Substitutions in a minibinder against Shewanella amazonensis acylphosphatase

The starting design was an 87-residue minibinder whose four helices lay against two helices, a loop and a strand of acylphosphatase from Shewanella amazonensis. All structures and effects were computed, and none was measured in a laboratory.

Target sequence: MRRVLIRVKGKVQGVCFRRFALERARELGVTGYVTNMDDGSVQILAQGSAPLVEKLIDWCWEGSPAASVNAVEVNEDEADEIYLDFSITQS

Starting binder sequence: MSLLERFAEAAAEVARVLAELKAGSGESREELLRRMKRLQDRRADLFMEILQEQAARQGLSVEDYFEQQMKENPDFLESILEAAAAQ

The predicted pose of the binder on its target:
């Protein structure tokens, strides 16, 4: 079980990034959330097996069709909340 | 080459460069990142052109067309690309 907090920077808001992240995470079976941040970045909390979480991180670099991703910052998350699904949330 | 084919090529190139970055091949990381940015910008521009053409066919602004597709289709990317391919 791996849990990471991902910050995606670039042209990533207003390009359906969250909708594509939701579809990709559900396809992988990764749980957590995705939300827009006030600074123009997207934050993803990803919880799942290490290989599946890594695949979602890889996808974050690719992004939605209209996105242009400049950076993907990944930090291990120590929170003990358990996520049973993946959802889009408001920050 | 059609607009759709150019988009698919750009998307495939993004995927290939990502694989090279992950593999840590002998190529410069700075060079791969610069190429990635160029390819993503090209992919985005091509996708917007596809949206513009599809919206125009329905007499909609790009924003209205995109919102309509998101509302009507859980797989709206595939729906948009299929509509473009039918032309």
């Amino acid at each position: 079980m791996r849990r990471v907090l991902i910050r995606v920077k670039g042209k990533v808001q207003g390009v359906c990034f969250r909708r594509f992240a939701l579809e990709r995470a559900r396809e992988l079976g990764v749980t957590g959330y995705v939300t827009n941040m006030d600074d123009g970045s997207v934050q993803i909390l990803a919880q799942g097996s290490a290989p599946l979480v890594e695949k979602l991180i890889d996808w974050c670099w690719e992004g939605s069709p209209a996105a242009s991703v400049n950076a993907v910052e990944v930090n291990e998350d120590e929170a003990d909340e358990i996520y049973l699904d993946f959802s889009i949330t408001q920050s | 080459m059609s607009l759709l084919e150019r988009f698919a090529e750009a998307a495939a190139e993004v995927a290939r460069v990502l694989a090279e970055l992950k593999a840590g091949s002998g190529e410069s990381r700075e060079e791969l990142l610069r190429r990635m940015k160029r390819l993503q910008d090209r992919r985005a521009d091509l996708f917007m052109e596809i949206l513009q053409e599809q919206a125009a066919r329905q007499g909609l602004s790009v924003e209205d067309y995109f919102e309509q597709q998101m509302k009507e289709n859980p797989d709206f990317l595939e729906s948009i690309l299929e509509a473009a391919a039918a032309q």

On binder helix 2, Q40 hydrogen-bonded to the backbone of target W61 and V69, and R43 to that of target E62, S64, P65 and A67. Binder F7, F47 and L77 gathered around target P65. On helix 1, L18 rested against target W61 and E62, while K22 formed a salt bridge with target D58. Helices 3 and 4 covered target C16, R19 and F20. Each variant was made from and compared with the reference, the best design up to that point.

The variant with L to Q at position 18 was predicted to lose much of its affinity for the target. It could not be placed reliably, but a polar amide probably suited the ring of target W61 less well than leucine had.

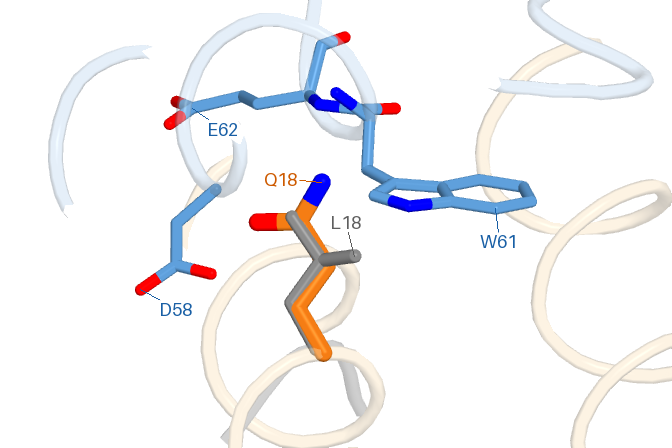
L to Q at position 18, overlaid on the earlier pose, with the old side chain in gray, the new one in orange and target D58, W61 and E62 in blue. These views use one predicted model apiece and draw its polar contacts as dashes; the text follows the consensus of the predictions, so the two can differ.

With Q to L at position 40, F to W at position 47 and F to L at position 76, recognition of the target was expected to deteriorate sharply. No dependable binding mode emerged. Leucine could not reproduce the hydrogen bonds from binder Q40 to the target backbone, a plausible cause that was not isolated.

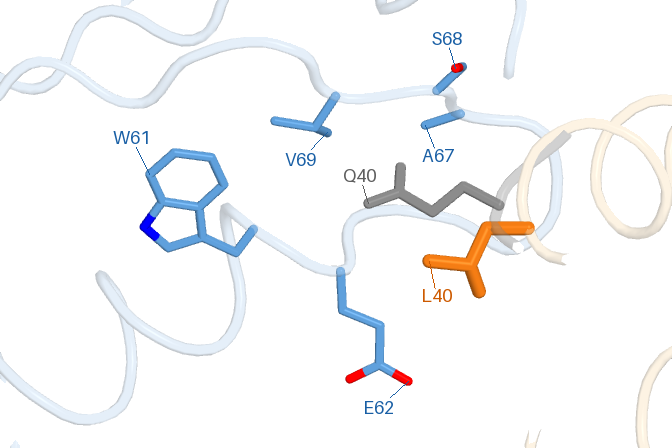
Q to L at position 40, with target W61, E62, A67, S68 and V69.

Upon substitution of Q to L at position 40, R to T at position 43 and M to A at position 70, the complex was predicted to form far less readily. Its geometry was uncertain. Both side chains that had gripped the target backbone around the P65 loop were gone, as was the methionine against target C16, and their effects could not be separated.

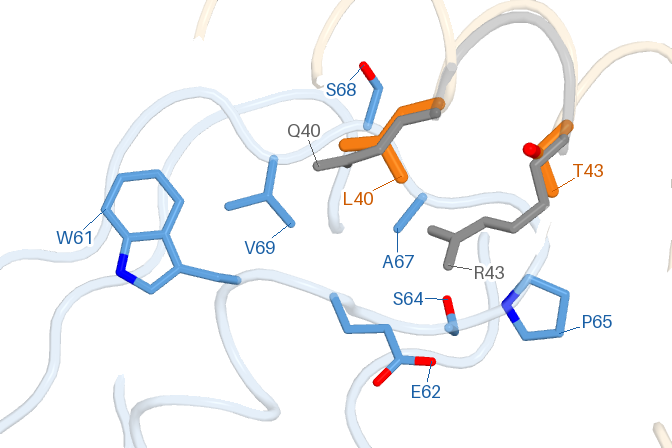
Q to L at position 40 and R to T at position 43, overlaid on the earlier pose near target W61, P65 and V69.

For A to R at position 15 with L to V at position 18, predicted binding was higher. Where alanine had made no lasting contact, binder R15 formed a salt bridge with target E62. Binder V18 stayed against target W61 and E62, binder L21 and M36 joined the packing on W61, and binder Q40 reached the E62 backbone. Charge pairing, a closer fit around the smaller valine, or both may have helped. This variant became the reference.

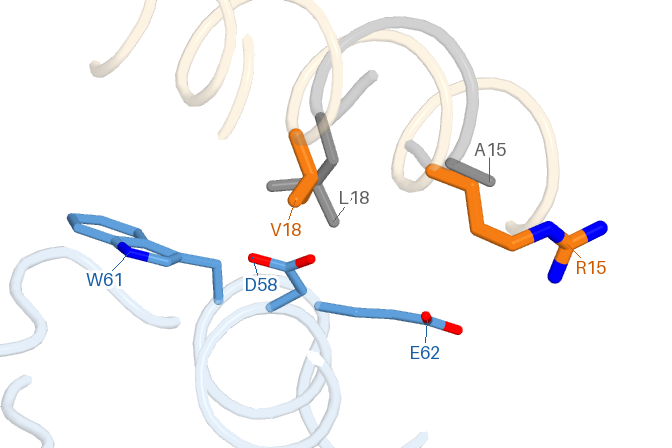
A to R at position 15 and L to V at position 18, with target D58, W61 and E62.

The computed affinity for F to Y at position 76 showed no real departure from the reference. Phenylalanine on helix 4 had touched target C16, R19 and F20, whereas tyrosine held no stable contact, and binder N73 lost its backbone hydrogen bond to target R19. These contacts appeared dispensable, although the reference kept F76.

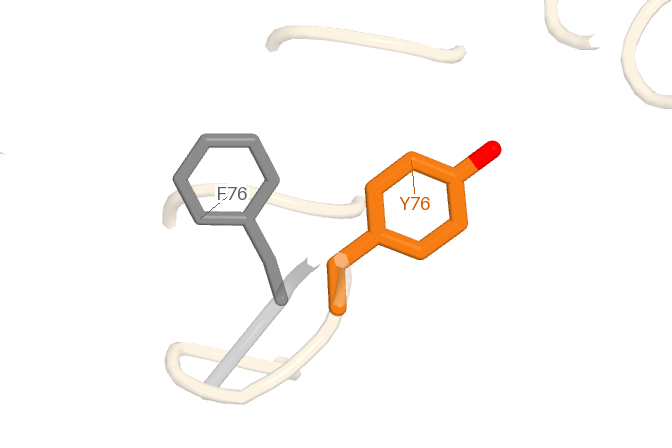
F to Y at position 76, with the earlier binder overlaid on the new pose and no target residue near enough to draw.

Introducing D to S at position 75 was predicted to raise binding. Aspartate, in the loop before helix 4, had put a negative charge near target E23, whereas serine hydrogen-bonded to that glutamate. This exchange may have helped in this particular design, and S75 was carried forward.

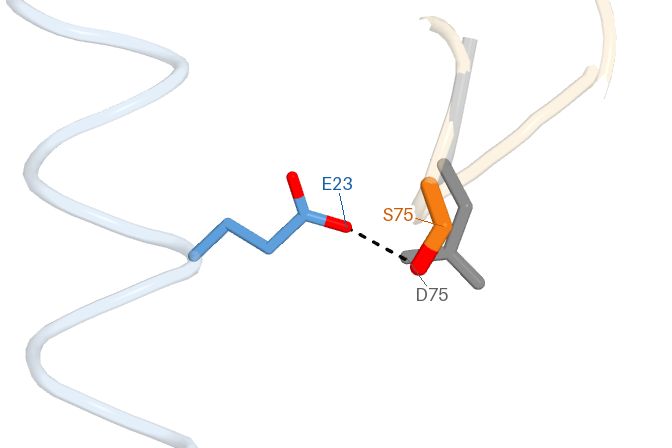
D to S at position 75, beside target E23.

The variant with F to W at position 47 was predicted to keep about the same affinity and was not adopted. The larger ring on helix 2 still lay against target P65, while binder L77 lost touch with that proline. Either aromatic residue seemed adequate.

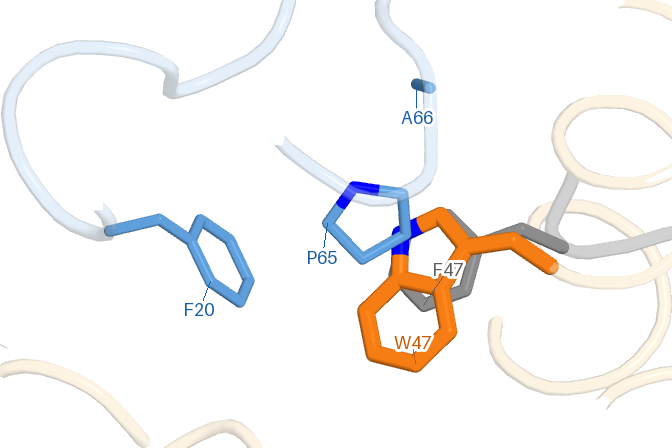
F to W at position 47, with target F20, P65 and A66.

With F to G at position 7 and R to Y at position 43, modelled recognition deteriorated greatly, and the binder found no reliable position. Glycine removed a ring that had covered target P65, and tyrosine could hardly replace arginine's network of hydrogen bonds to the target backbone. Either loss could have been responsible.

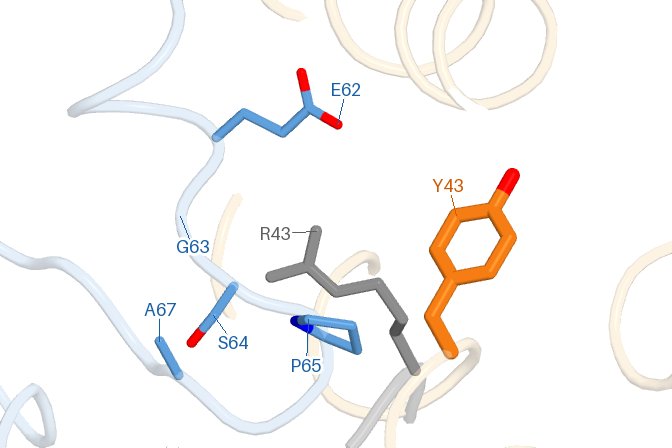
R to Y at position 43, overlaid on the earlier pose with target E62, G63, S64, P65 and A67.

Upon substitution of M to R at position 36, the modelled complex formed far less readily. Arginine on helix 2 kept methionine's contact with target W61 and added a hydrogen bond to the target V69 backbone, while binder K37 bonded to target S68. However, binder L21 came away from W61. A charge within this nonpolar cluster probably cost more than the new bonds returned.

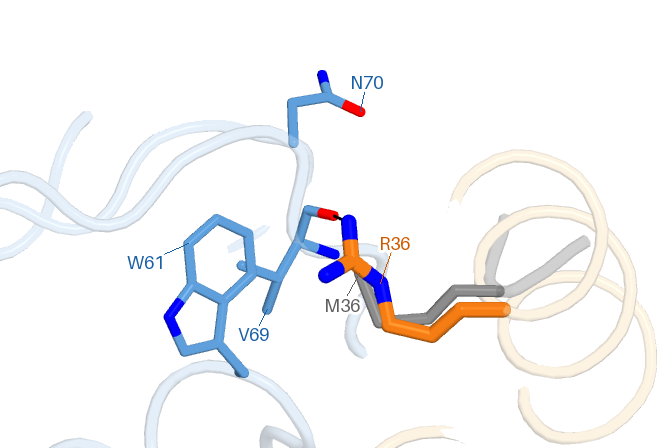
M to R at position 36, with target W61, V69 and N70.

For A to E at position 23, L to M at position 33 and F to W at position 47, predicted binding was steady, and the reference stood. Binder position 23 made no lasting contact in either form. Binder M33 kept leucine's contact with target W61 and also reached N70, while target P65 again met binder W47 and lost binder L77.

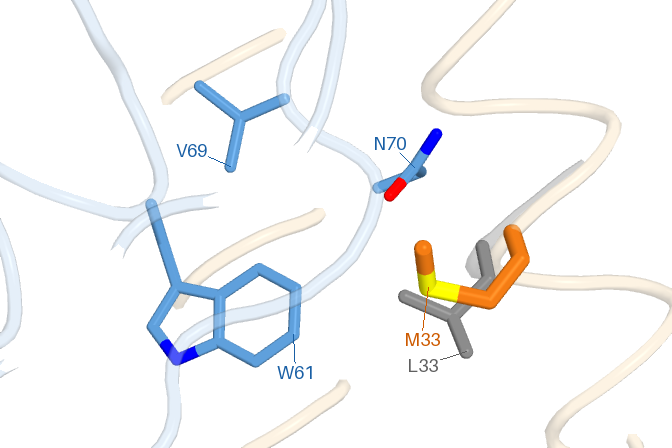
L to M at position 33, with target W61, V69 and N70.

The computed affinity for A to G at position 44 roughly matched the reference, which was retained. Alanine's packing against target A66 gave way to a hydrogen bond between the backbones of the glycine and target P65, perhaps an even trade.

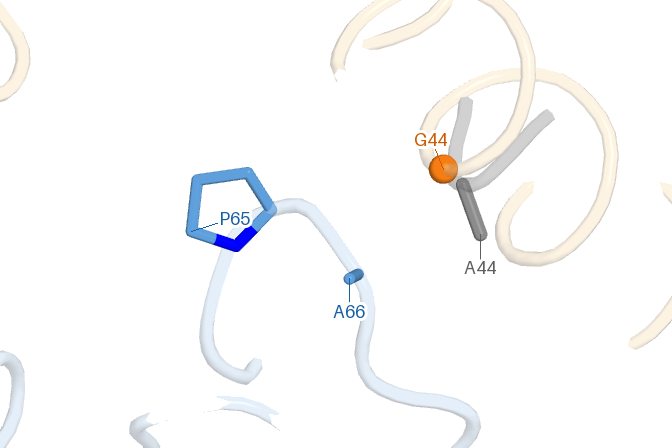
A to G at position 44, beside target P65 and A66.

Introducing L to R at position 21, F to W at position 47 and N to S at position 73 raised predicted binding, and all three entered the reference. Binder R21 and W47 preserved the contacts with target W61 and P65, respectively, although binder L77 left P65. Binder S73 made a backbone hydrogen bond to target R19, which asparagine had no longer held consistently. Since W47 alone had been neutral, the gain probably involved the other substitutions.

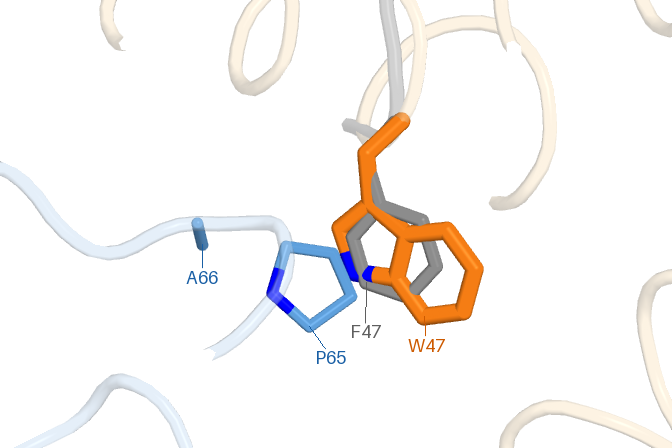
F to W at position 47, beside target P65 and A66.

The variant with S to Y at position 75 was expected to hold its affinity and was not kept. Serine only grazed target E23 in this reference, and tyrosine merely brushed target E23 and E27, suggesting a tolerant position at the rim.

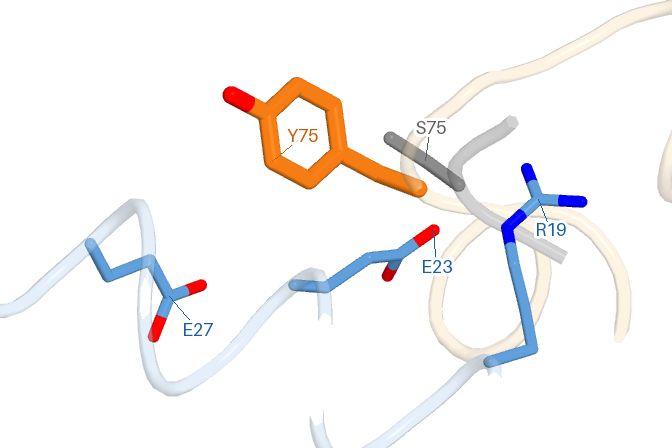
S to Y at position 75, with target R19, E23 and E27.

With V to L at position 14, V to L at position 18 and M to V at position 36, predicted recognition worsened markedly. Binder position 14 loosened against target E62, position 18 lost target D58, and position 36 left target W61. Binder Q40 exchanged its hydrogen bond to the target E62 backbone for one to S68. Extra bulk on helix 1 and a shorter reach from helix 2 may together have spoiled the fit.

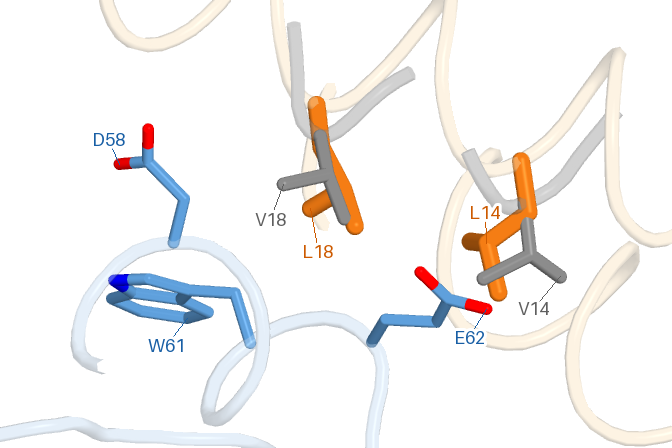
V to L at position 14 and V to L at position 18, with target D58, W61 and E62.

Upon substitution of S to D at position 75, the complex was predicted to form about as readily, and serine stayed. Aspartate replaced a glancing contact with a like charge near target E23, so charge repulsion alone did not explain the earlier gain at this position.

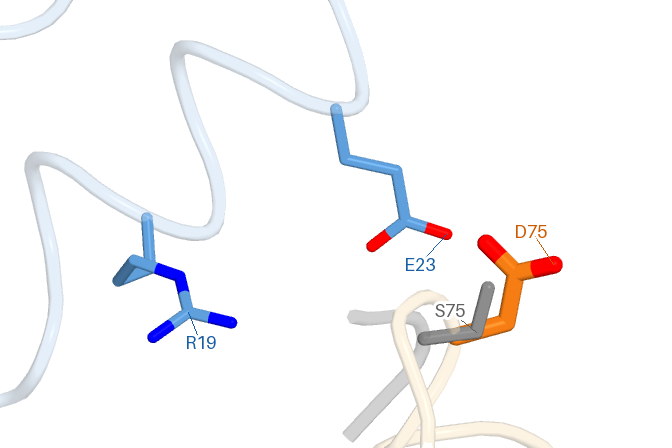
S to D at position 75, with target R19 and E23.

For F to L at position 66 with F to L at position 76, computed binding was much higher, and both were carried forward. On helix 3, L66 only skimmed target C16, where phenylalanine had packed. Binder L76 remained against target R19 and F20 and added a backbone hydrogen bond to target E23. Smaller nonpolar side chains may have let this region settle better, although neither substitution was tested alone.

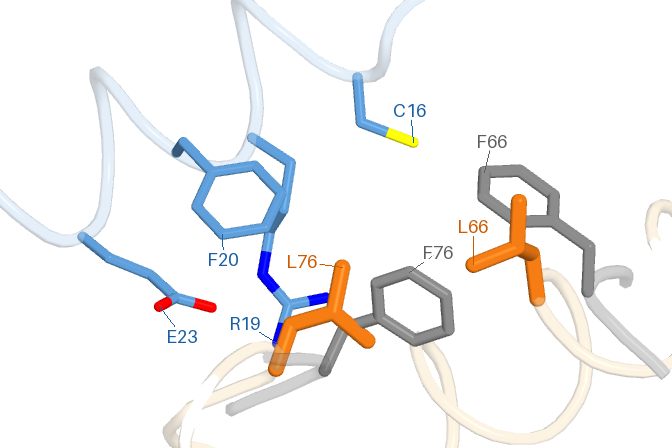
F to L at position 66 and F to L at position 76, with target C16, R19, F20 and E23.

The predicted affinity for R to E at position 16 with M to R at position 36 declined from the reference. Binder position 16 had no persistent contact before or after. Binder R36 again met target W61 and the V69 backbone, and binder K37 bonded to target N70, but binder L33 lost W61. Arginine once more appeared to disturb the packing around the tryptophan.

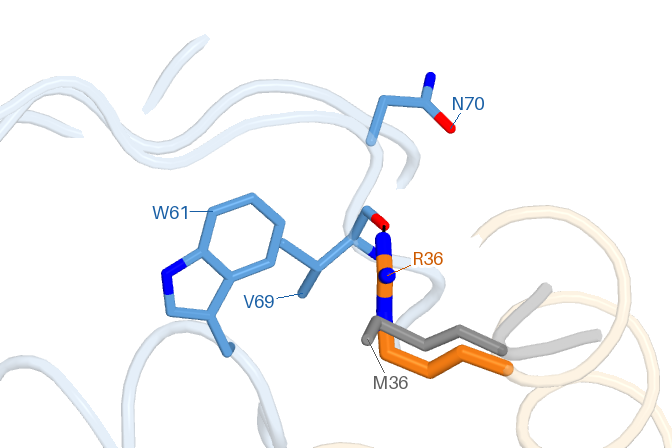
M to R at position 36, near target W61, V69 and N70.

Introducing K to R at position 71 left predicted binding intact. Neither side chain engaged the target consistently from this helix 3 site, and lysine was retained.

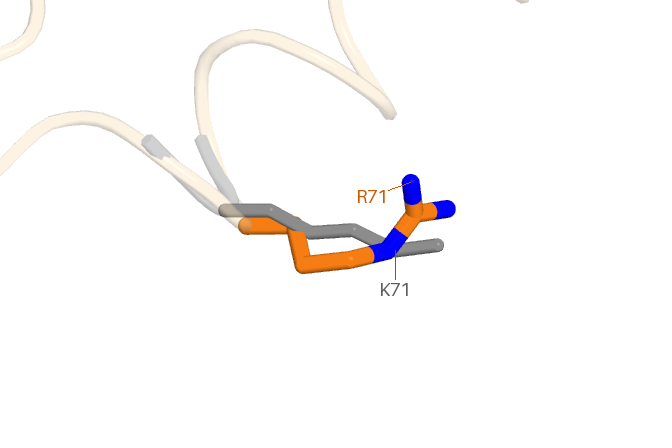
K to R at position 71, with no target residue near enough to draw.

The variant with R to I at position 21, K to L at position 37 and L to V at position 77 was predicted to lose a great deal of affinity. Binder L37 reached target N70, V77 added target P65 to its contact with target F20, and R15 regained a salt bridge with target E62. However, binder position 21 lost target W61, V18 lost target E62, K22 lost its salt bridge with target E54, and L76 lost target R19. These scattered losses apparently outweighed the gains.

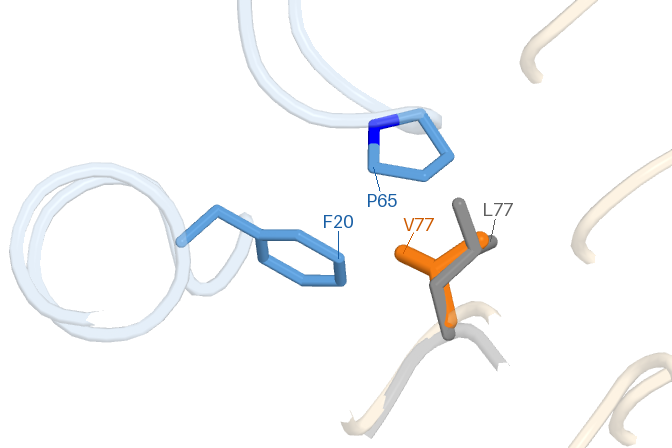
L to V at position 77, with target F20 and P65.

The best design overall was the reference that acquired L66 and L76, and it also carried R15, V18, R21, W47, S73 and S75. It was predicted to bind far better than the starting design, and its interface was modelled with confidence.

Final binder sequence: MSLLERFAEAAAEVRRVVAERKAGSGESREELLRRMKRLQDRRADLWMEILQEQAARQGLSVEDYLEQQMKESPSLLESILEAAAAQ

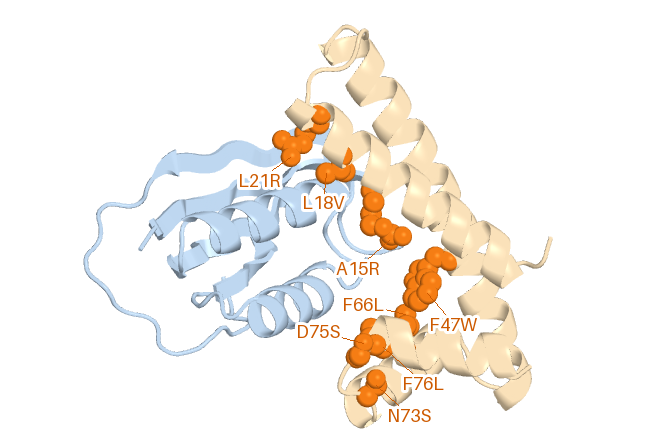
The whole final complex, with the target in pale blue, the binder in pale orange and side chains that differ from the start as orange spheres.

Overall, the predictions favored a binder that hydrogen-bonded to the target backbone around the P65 loop through Q40 and R43, and covered that proline with aromatic residues at positions 7 and 47. Around target W61, they favored compact V18, the long side chains of R21 and M36, and leucine or methionine at position 33, with basic R15 and K22 facing target E62, D58 and E54. Near target C16, R19 and F20, paired leucines at binder positions 66 and 76 were preferred to phenylalanines, while position 75 was tolerant in the later designs. The predictions argued against glutamine at position 18 and arginine at position 36, even though the latter added hydrogen bonds. They also argued against replacing binder Q40 or R43, although those residues were changed only alongside others.